User: How does a nanobody grip a site where nonpolar side chains and polar backbone groups lie along beta strands, among charged residues? The target is 5-hydroxyisourate hydrolase from Candidatus Kentron sp. LFY.

Target: MMNISVHILDMADGRGATEVPIRLEREISPGQSIVVFVGITLPDGRRMDLLPKKAPMGIYRMIIDSGAYFARRDIVARFPRILITFRADQDVNYHLPVYIGPHAFQTYRGS

Starting nanobody: QVQLQESGGGLVQAGGSLRLSCTASGRTSSIEAMGWFRQAPGKEREFVATVFFIGDYTDYADSVKGRFTISRDNAKNTVYLQMNSLKPEDTAVYYCAAGRKGGSPYEDSFDYWGQGTQVTVSS

Structure prediction before any mutation:
């Protein structure tokens, strides 16, 4: 069954970025999306099973509130929000690893 | 266990305002979001507004956007629904809800529910 997971890591120490607000949206038409998931990362920086059981294939966008995470640490992040759009078109789990820092971020194909 | 207590409902004329409150008690440290839902007679319960405790995310049903505002006390145990420009169609029992896990803004993502408070908007 297709699903989506995320693992957010803090670049400074390589540890999970805890309690990072995330929002997952699915594009239903150009300029229109629906909210599929809203929540926070767990203490290890992970959140699993972001999709309901019958979620359609399509274009998804992960919105990561990196600014809120760094603000709790008295750091003004250059990237207050990170938006990652990706295609989910196969019956697999799409894992999205994201490293965040105040002045950089990185993601790549995790699966 | 989390207990939710709503207050602030009542009778108001169309065009008026009401402010609903919901206070959470018990094991509240695991709550990630709180929200408001409503049920009119003969209709299914519908989403009104949700606020998430970390970050700046709020969400509203299209029917109330621009008229209703959800907010949260800094103490993290109380949420408010400011309802302005009320219409007869807003007449319903309003329920507070709280969720421990993230999810969509729909009611199946919420674990705890209040008993509801009646809002009646007369024409």
């Amino acid at each position: 069954m297709m699903n989506i997971s995320v693992h957010i890591l803090d670049m400074a120490d390589g540890r999970g970025a805890t309690e990072v607000p995330i929002r997952l949206e699915r594009e239903i038409s150009p300029g229109q999306s629906i909210v599929v998931f809203v929540g926070i990362t767990l203490p290890d920086g992970r959140r699993m099973d972001l999709l309901p059981k019958k979620a359609p294939m399509g274009i998804y966008r992960m919105i990561i509130d990196s600014g809120a995470y760094f603000a709790r640490r008295d750091i003004v992040a250059r990237f207050p929000r990170i938006l990652i759009t990706f295609r989910a078109d196969q019956d697999v789990n799409y894992h999205l690893p994201v490293y965040i820092g105040p002045h950089a971020f990185q993601t790549y194909r995790g699966s | 266990q989390v207990q939710l207590q709503e207050s602030g409902g009542g009778l108001v004329q169309a065009g008026g305002s009401l402010r609903l409150s919901c206070t959470a008690s018990g094991r509240t440290s695991s709550i990630e979001a709180m929200g408001w839902f409503r049920q009119a007679p003969g209709k299914e319960r519908e989403f009104v507004a949700t606020v998430f405790f970390i970050g700046d995310y709020t969400d509203y049903a299209d029917s109330v956007k621009g008229r209703f505002t959800i907010s949260r006390d800094n103490a993290k145990n109380t949420v408010y629904l400011q309802m302005n420009s009320l219409k007869p169609e807003d007449t319903a029992v309003y329920y507070c809800a709280a969720g421990r896990k993230g999810g969509s803004p729909y009611e199946d993502s919420f674990d705890y529910w209040g008993q509801g408070t009646q809002v009646t908007v007369s024409s």

Advisor: In general, it must cover nonpolar surface while giving buried polar groups new partners. Every structure and outcome here is computed, not measured. Numbering runs sequentially along each chain, without an antibody scheme, and edits are always in the nanobody.

User: What comes of valine in place of Gly55 and phenylalanine in place of Tyr57?

Advisor: The pair ranks higher and becomes the running best. The start has no reliable placement, but now CDR2 settles: Val55 rests against target Pro21, Val38 and Gly39, and Phe57 against target Arg23, Val35 and Val38. More hydrophobic side chains plausibly suit this patch, though neither edit is tested alone.

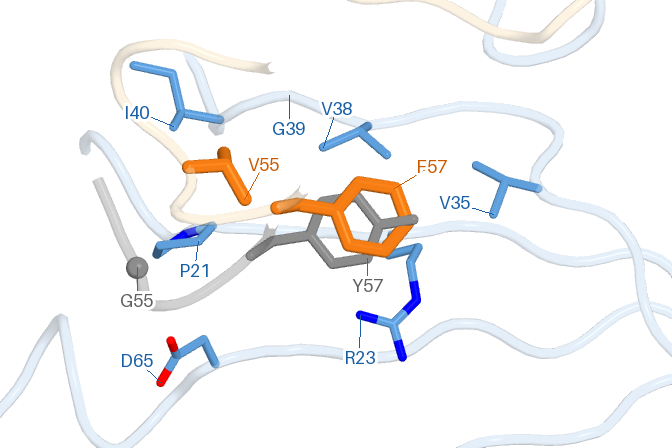
Valine in place of Gly55 and phenylalanine in place of Tyr57 near target Arg23 and Val38, with old side chains gray, new ones orange and target residues blue. Dashes in these pictures mark polar contacts in a single prediction; the discussion ignores those that don't recur across predictions.

User: And valine in place of Ser104 with tyrosine in place of Pro105, in CDR3?

Advisor: This comes out behind in the prediction. Ser104 grazes target Val36 and Phe37, and Pro105 lies against target Val35. The variant cannot be placed reliably, leaving the cause unclear.

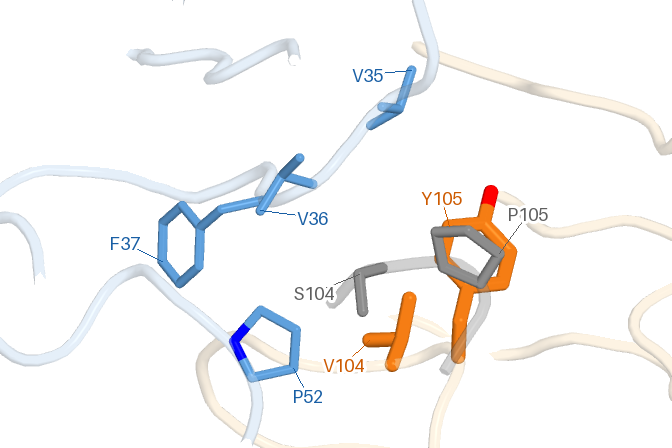
Valine in place of Ser104 and tyrosine in place of Pro105, overlaid on the earlier pose near target Val35 and Val36.

User: Glutamine in place of Asp59, in CDR2?

Advisor: The calculation disfavors it. The pose becomes uncertain, although Asp59 has no lasting target contact at this stage, so contacts offer no explanation.

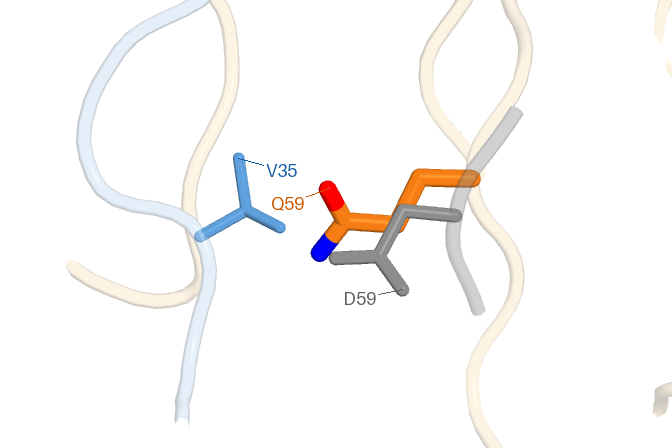
Glutamine in place of Asp59, near target Val35.

User: Serine in place of Lys101, in CDR3?

Advisor: It is predicted to be neutral, and the running best stays. A hydrogen bond from the Lys101 backbone to target Arg47 gives way to a glancing contact with target Val38, suggesting that bond matters little here.

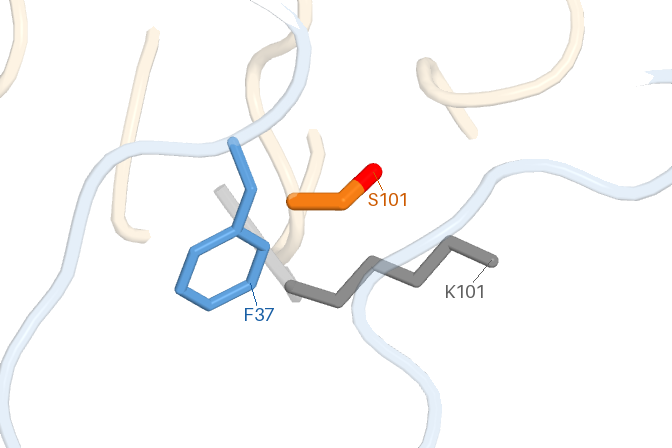
Serine in place of Lys101 near target Phe37, with the old binder overlaid on the new pose.

User: Tyrosine in place of Pro105 with glutamine in place of Ser109?

Advisor: This comes out far ahead in the prediction, and both edits carry forward. Position 105 moves its contact from target Val35 to Ile34. Where Ser109 has no stable partner, the longer Gln109 hydrogen-bonds to the backbone of target Val36 and Leu50 and rests on Pro52.

Elsewhere in CDR3, Gly102 and Ser104 pair backbone to backbone with target Val38 and Val36, and Lys101 bonds to the backbone of target Asp49. Nanobody Val55, Lys101 and Gly103 give up their links to target Pro21, Arg47 and Val38, respectively. The strand-like pairing may explain the gain.

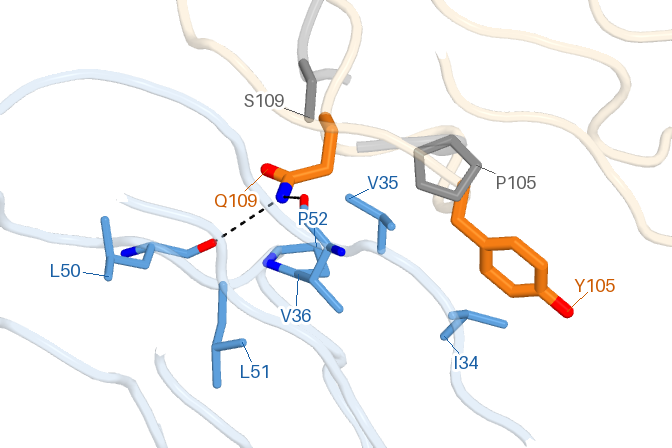
Tyrosine in place of Pro105 and glutamine in place of Ser109, near target Ile34, Val36, Leu50 and Pro52.

User: Glutamate in place of Phe52 with tyrosine in place of Phe57?

Advisor: The design ranks far lower. Both CDR2 rings cover target Val38 in the running best, and the variant has no dependable pose. Adding a charge and a hydroxyl beside nonpolar surface may be costly.

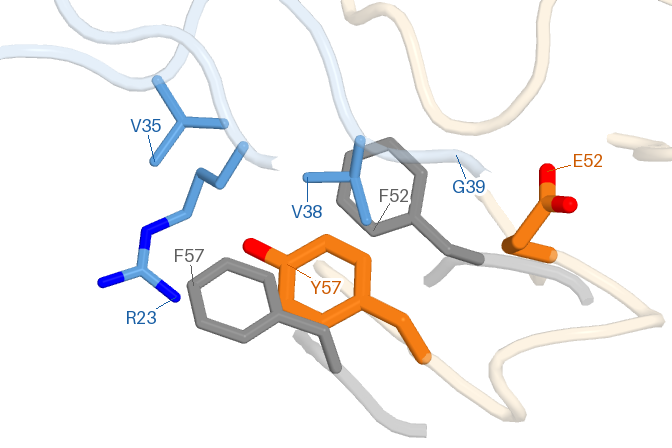
Glutamate in place of Phe52 and tyrosine in place of Phe57, near target Arg23, Val35 and Val38.

User: What about serine in place of Lys101 on the current running best?

Advisor: Now it is predicted to be strongly deleterious. Serine bonds to the backbone of target Val38 instead of Asp49. Nanobody Ser104 loses its backbone pairing and Arg100 approaches the like-charged target Arg47, although Asp108 gains a bond to the backbone of target Lys53. Lysine's reach seems to matter once the loop adopts this arrangement.

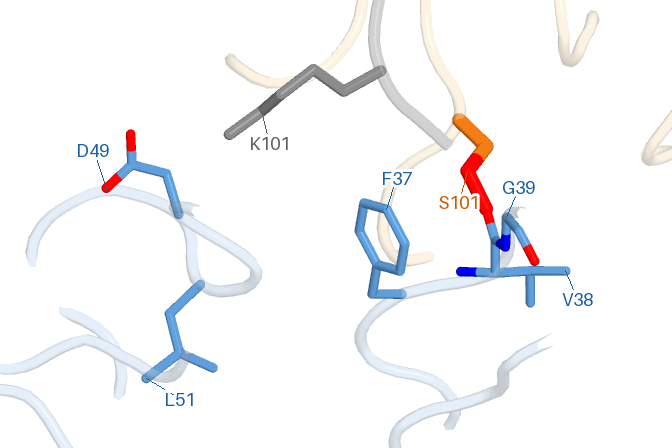
Serine in place of Lys101, near target Val38 and Asp49.

User: Aspartate in place of Glu32 with phenylalanine in place of Tyr105?

Advisor: The calculation strongly disfavors them. Glu32, in CDR1, forms a salt bridge with target Arg47 that the shorter aspartate lacks. The nanobody shifts, position 105 leaves target Ile34 for Leu50, Leu51 and Pro52, and nanobody Lys101, Gly102 and Ser104 lose their hydrogen bonds. Either edit could be responsible.

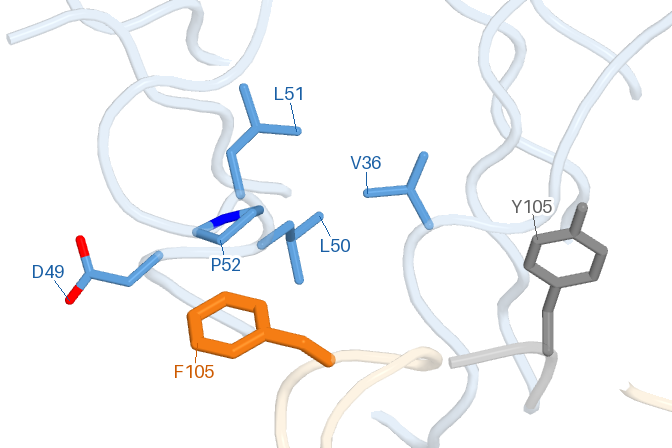
Phenylalanine in place of Tyr105 near target Leu50, Leu51 and Pro52, with the old binder overlaid on the new pose.

User: Asparagine in place of Glu32 with serine in place of Gly103?

Advisor: This ranks lower. Uncharged asparagine forfeits the salt bridge, and Gln109 loses its bond to target Val36; both losses may contribute. Position 103 only brushes target Val36 and Phe37 either way.

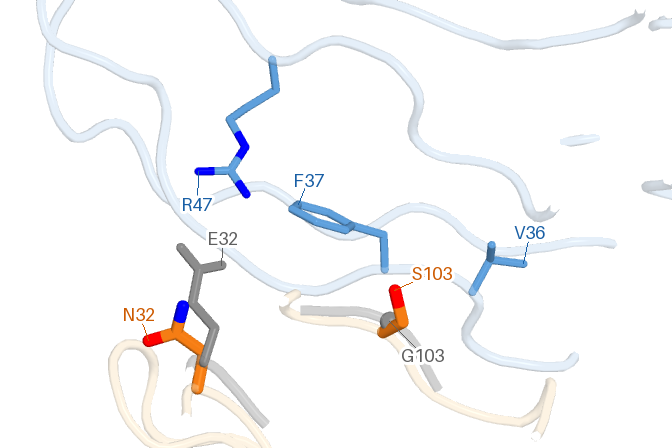
Asparagine in place of Glu32 and serine in place of Gly103, near target Val36, Phe37 and Arg47.

User: Leucine in place of Phe52 with tyrosine in place of Ser104?

Advisor: The pair falls far behind in the prediction. No reliable pose remains. Losing the ring over target Val38 could hurt, as could crowding the backbone pairing with target Val36.

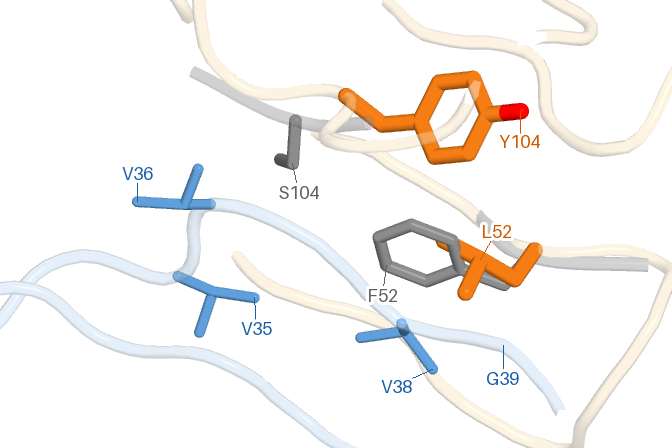
Leucine in place of Phe52 and tyrosine in place of Ser104, overlaid on the earlier pose near target Val36 and Val38.

User: Tryptophan in place of Glu32 with leucine in place of Tyr106?

Advisor: That is predicted to be highly deleterious, and the placement becomes uncertain. Tyr106, in CDR3, hydrogen-bonds to target Arg26 and nestles among Ile34, Val36, Pro52 and Pro56. Leucine lacks its ring and hydroxyl, and tryptophan cannot form Glu32's salt bridge, so both edits are suspect.

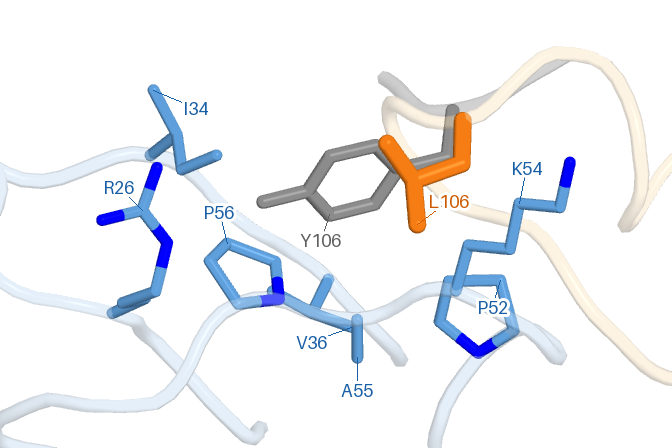
Leucine in place of Tyr106, overlaid on the earlier pose near target Arg26, Ile34 and Pro52.

User: Leucine in place of Ile31, in CDR1?

Advisor: The calculation favors it, and it joins the running best. Neither side chain keeps in touch with the target, so the contacts leave this gain unexplained.

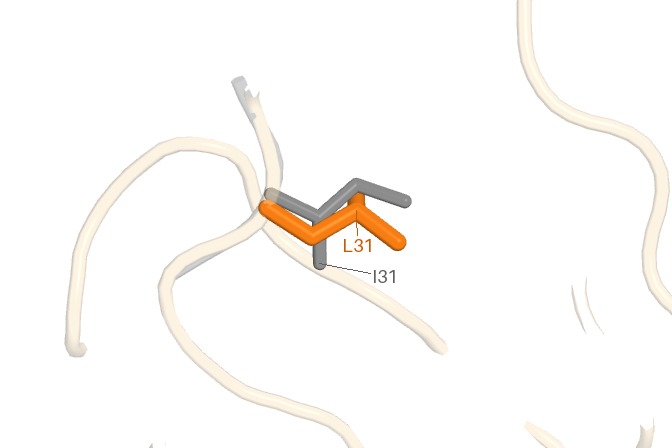
Leucine in place of Ile31, with no target residue close enough to draw.

User: Valine in place of Ser104, alone?

Advisor: It ranks far lower. Serine rests on target Val35 and pairs with the Val36 backbone, whereas valine leans on target Phe37. Tyr105 gains contact with target Val35, but Val55, Asp59 and Lys101 lose their links to target Gly39, Val35 and Asp49. The branched side chain may unsettle the loop.

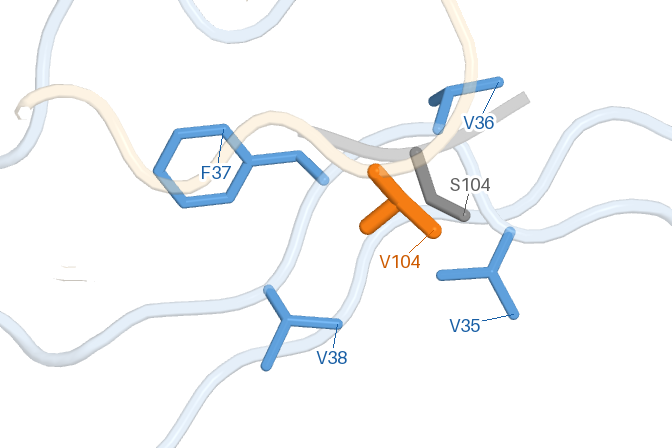
Valine in place of Ser104, near target Val35, Val36 and Phe37.

User: Threonine in place of Ala33 together with valine in place of Ser104?

Advisor: This also comes out far behind in the prediction. Position 33, in CDR1, has no stable contact either way. Val104 keeps the backbone pairing and touches target Val35, Val36 and Phe37, yet Lys101 again loses target Asp49. Broken pairing at 104 therefore cannot explain both rounds.

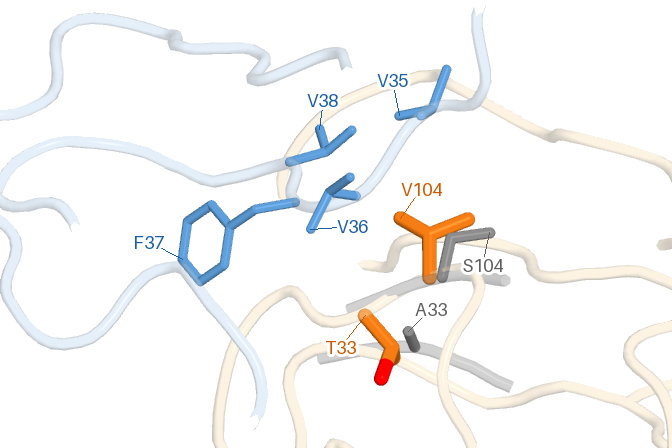
Threonine in place of Ala33 and valine in place of Ser104, with target Val35 through Val38.

User: Valine in place of Ile54 with glycine in place of Asp59?

Advisor: These CDR2 edits are heavily disfavored by the calculation. Position 54 still touches target Ile40, but glycine loses the contact Asp59 now makes with target Val35. Gly102 and Ser104 lose their backbone pairing, Gly103 takes over target Val38, and Val55 and Tyr105 adjust their contacts. The slipped pairing may be the cost.

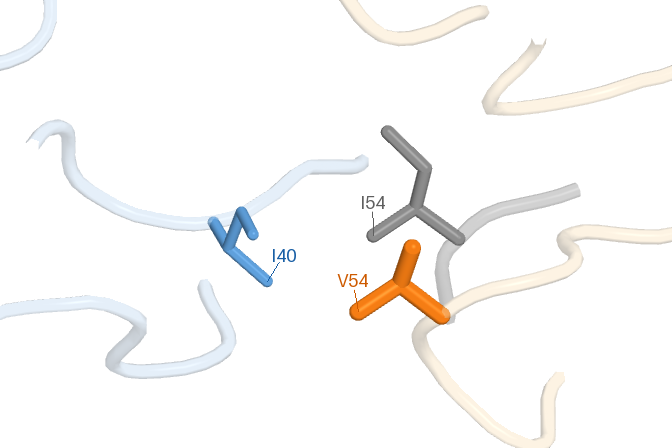
Valine in place of Ile54, near target Ile40.

User: Serine in place of Lys101 with valine in place of Ser104?

Advisor: The combination ranks far lower. Val104 keeps its backbone pairing, but Ser101 merely grazes target Phe37 and Arg47, and Tyr106 leaves target Ile34. The missing bond to target Asp49 is again a plausible contributor.

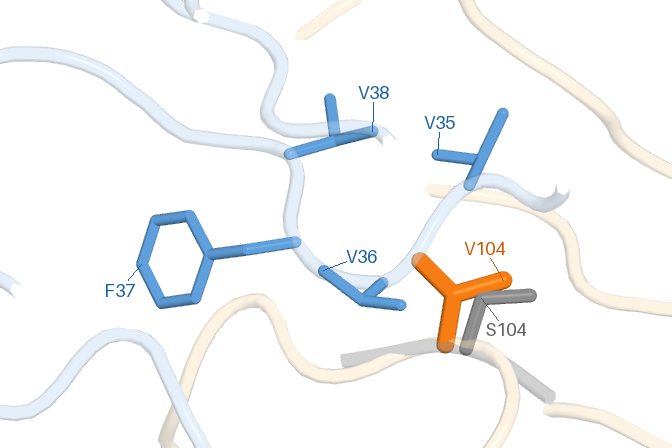
Valine in place of Ser104, with target Val35 through Val38.

User: Asparagine in place of Phe52 with glutamate in place of Asp108?

Advisor: The pair is predicted to be neutral and is not kept. Asn52 still rests on target Val38 and adds a hydrogen bond to its backbone, perhaps compensating for the lost ring. In CDR3, Glu108 only skims target Pro52, where Asp108 sits closely.

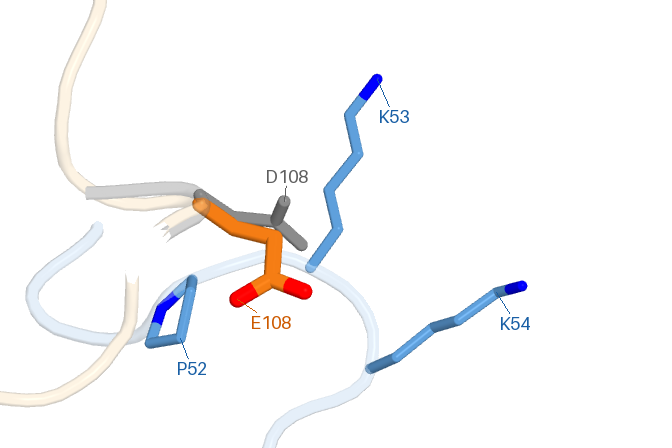
Glutamate in place of Asp108, near target Pro52, Lys53 and Lys54.

User: Which design is best overall?

Advisor: The one with leucine in place of Ile31, valine in place of Gly55, phenylalanine in place of Tyr57, tyrosine in place of Pro105 and glutamine in place of Ser109. It ranks far higher than the start, with a confidently predicted interface.

Final nanobody: QVQLQESGGGLVQAGGSLRLSCTASGRTSSLEAMGWFRQAPGKEREFVATVFFIVDFTDYADSVKGRFTISRDNAKNTVYLQMNSLKPEDTAVYYCAAGRKGGSYYEDQFDYWGQGTQVTVSS

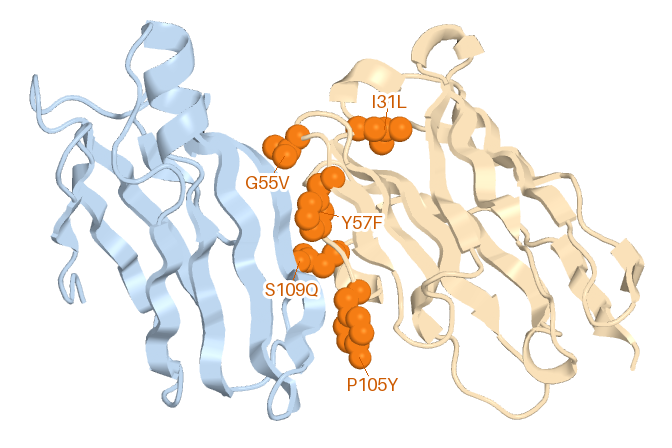
The final complex, with the target pale blue, the binder pale orange and side chains that differ from the start as orange spheres.

User: What does this target want from a binder?

Advisor: The predictions favor a CDR3 that pairs with the backbone of target Val36 and Val38 through small residues, Gly102 and Ser104. Long polar side chains, Lys101 and Gln109, reach target backbone groups, while Tyr105 and Tyr106 cover the surface around target Ile34. In CDR2, they favor hydrophobic Ile54, Val55 and Phe57 over the patch formed by target Val35, Val38 and Ile40. Position 52 accommodates phenylalanine or, in the pair tested, asparagine. Glu32 opposite target Arg47 appears useful, though it is only ever changed alongside another residue.

The predictions disfavor valine at 104, replacing Asp59, and serine at 101 once the loop is paired. With less certainty, they also argue against a charge at 52 or losing the ring at 106.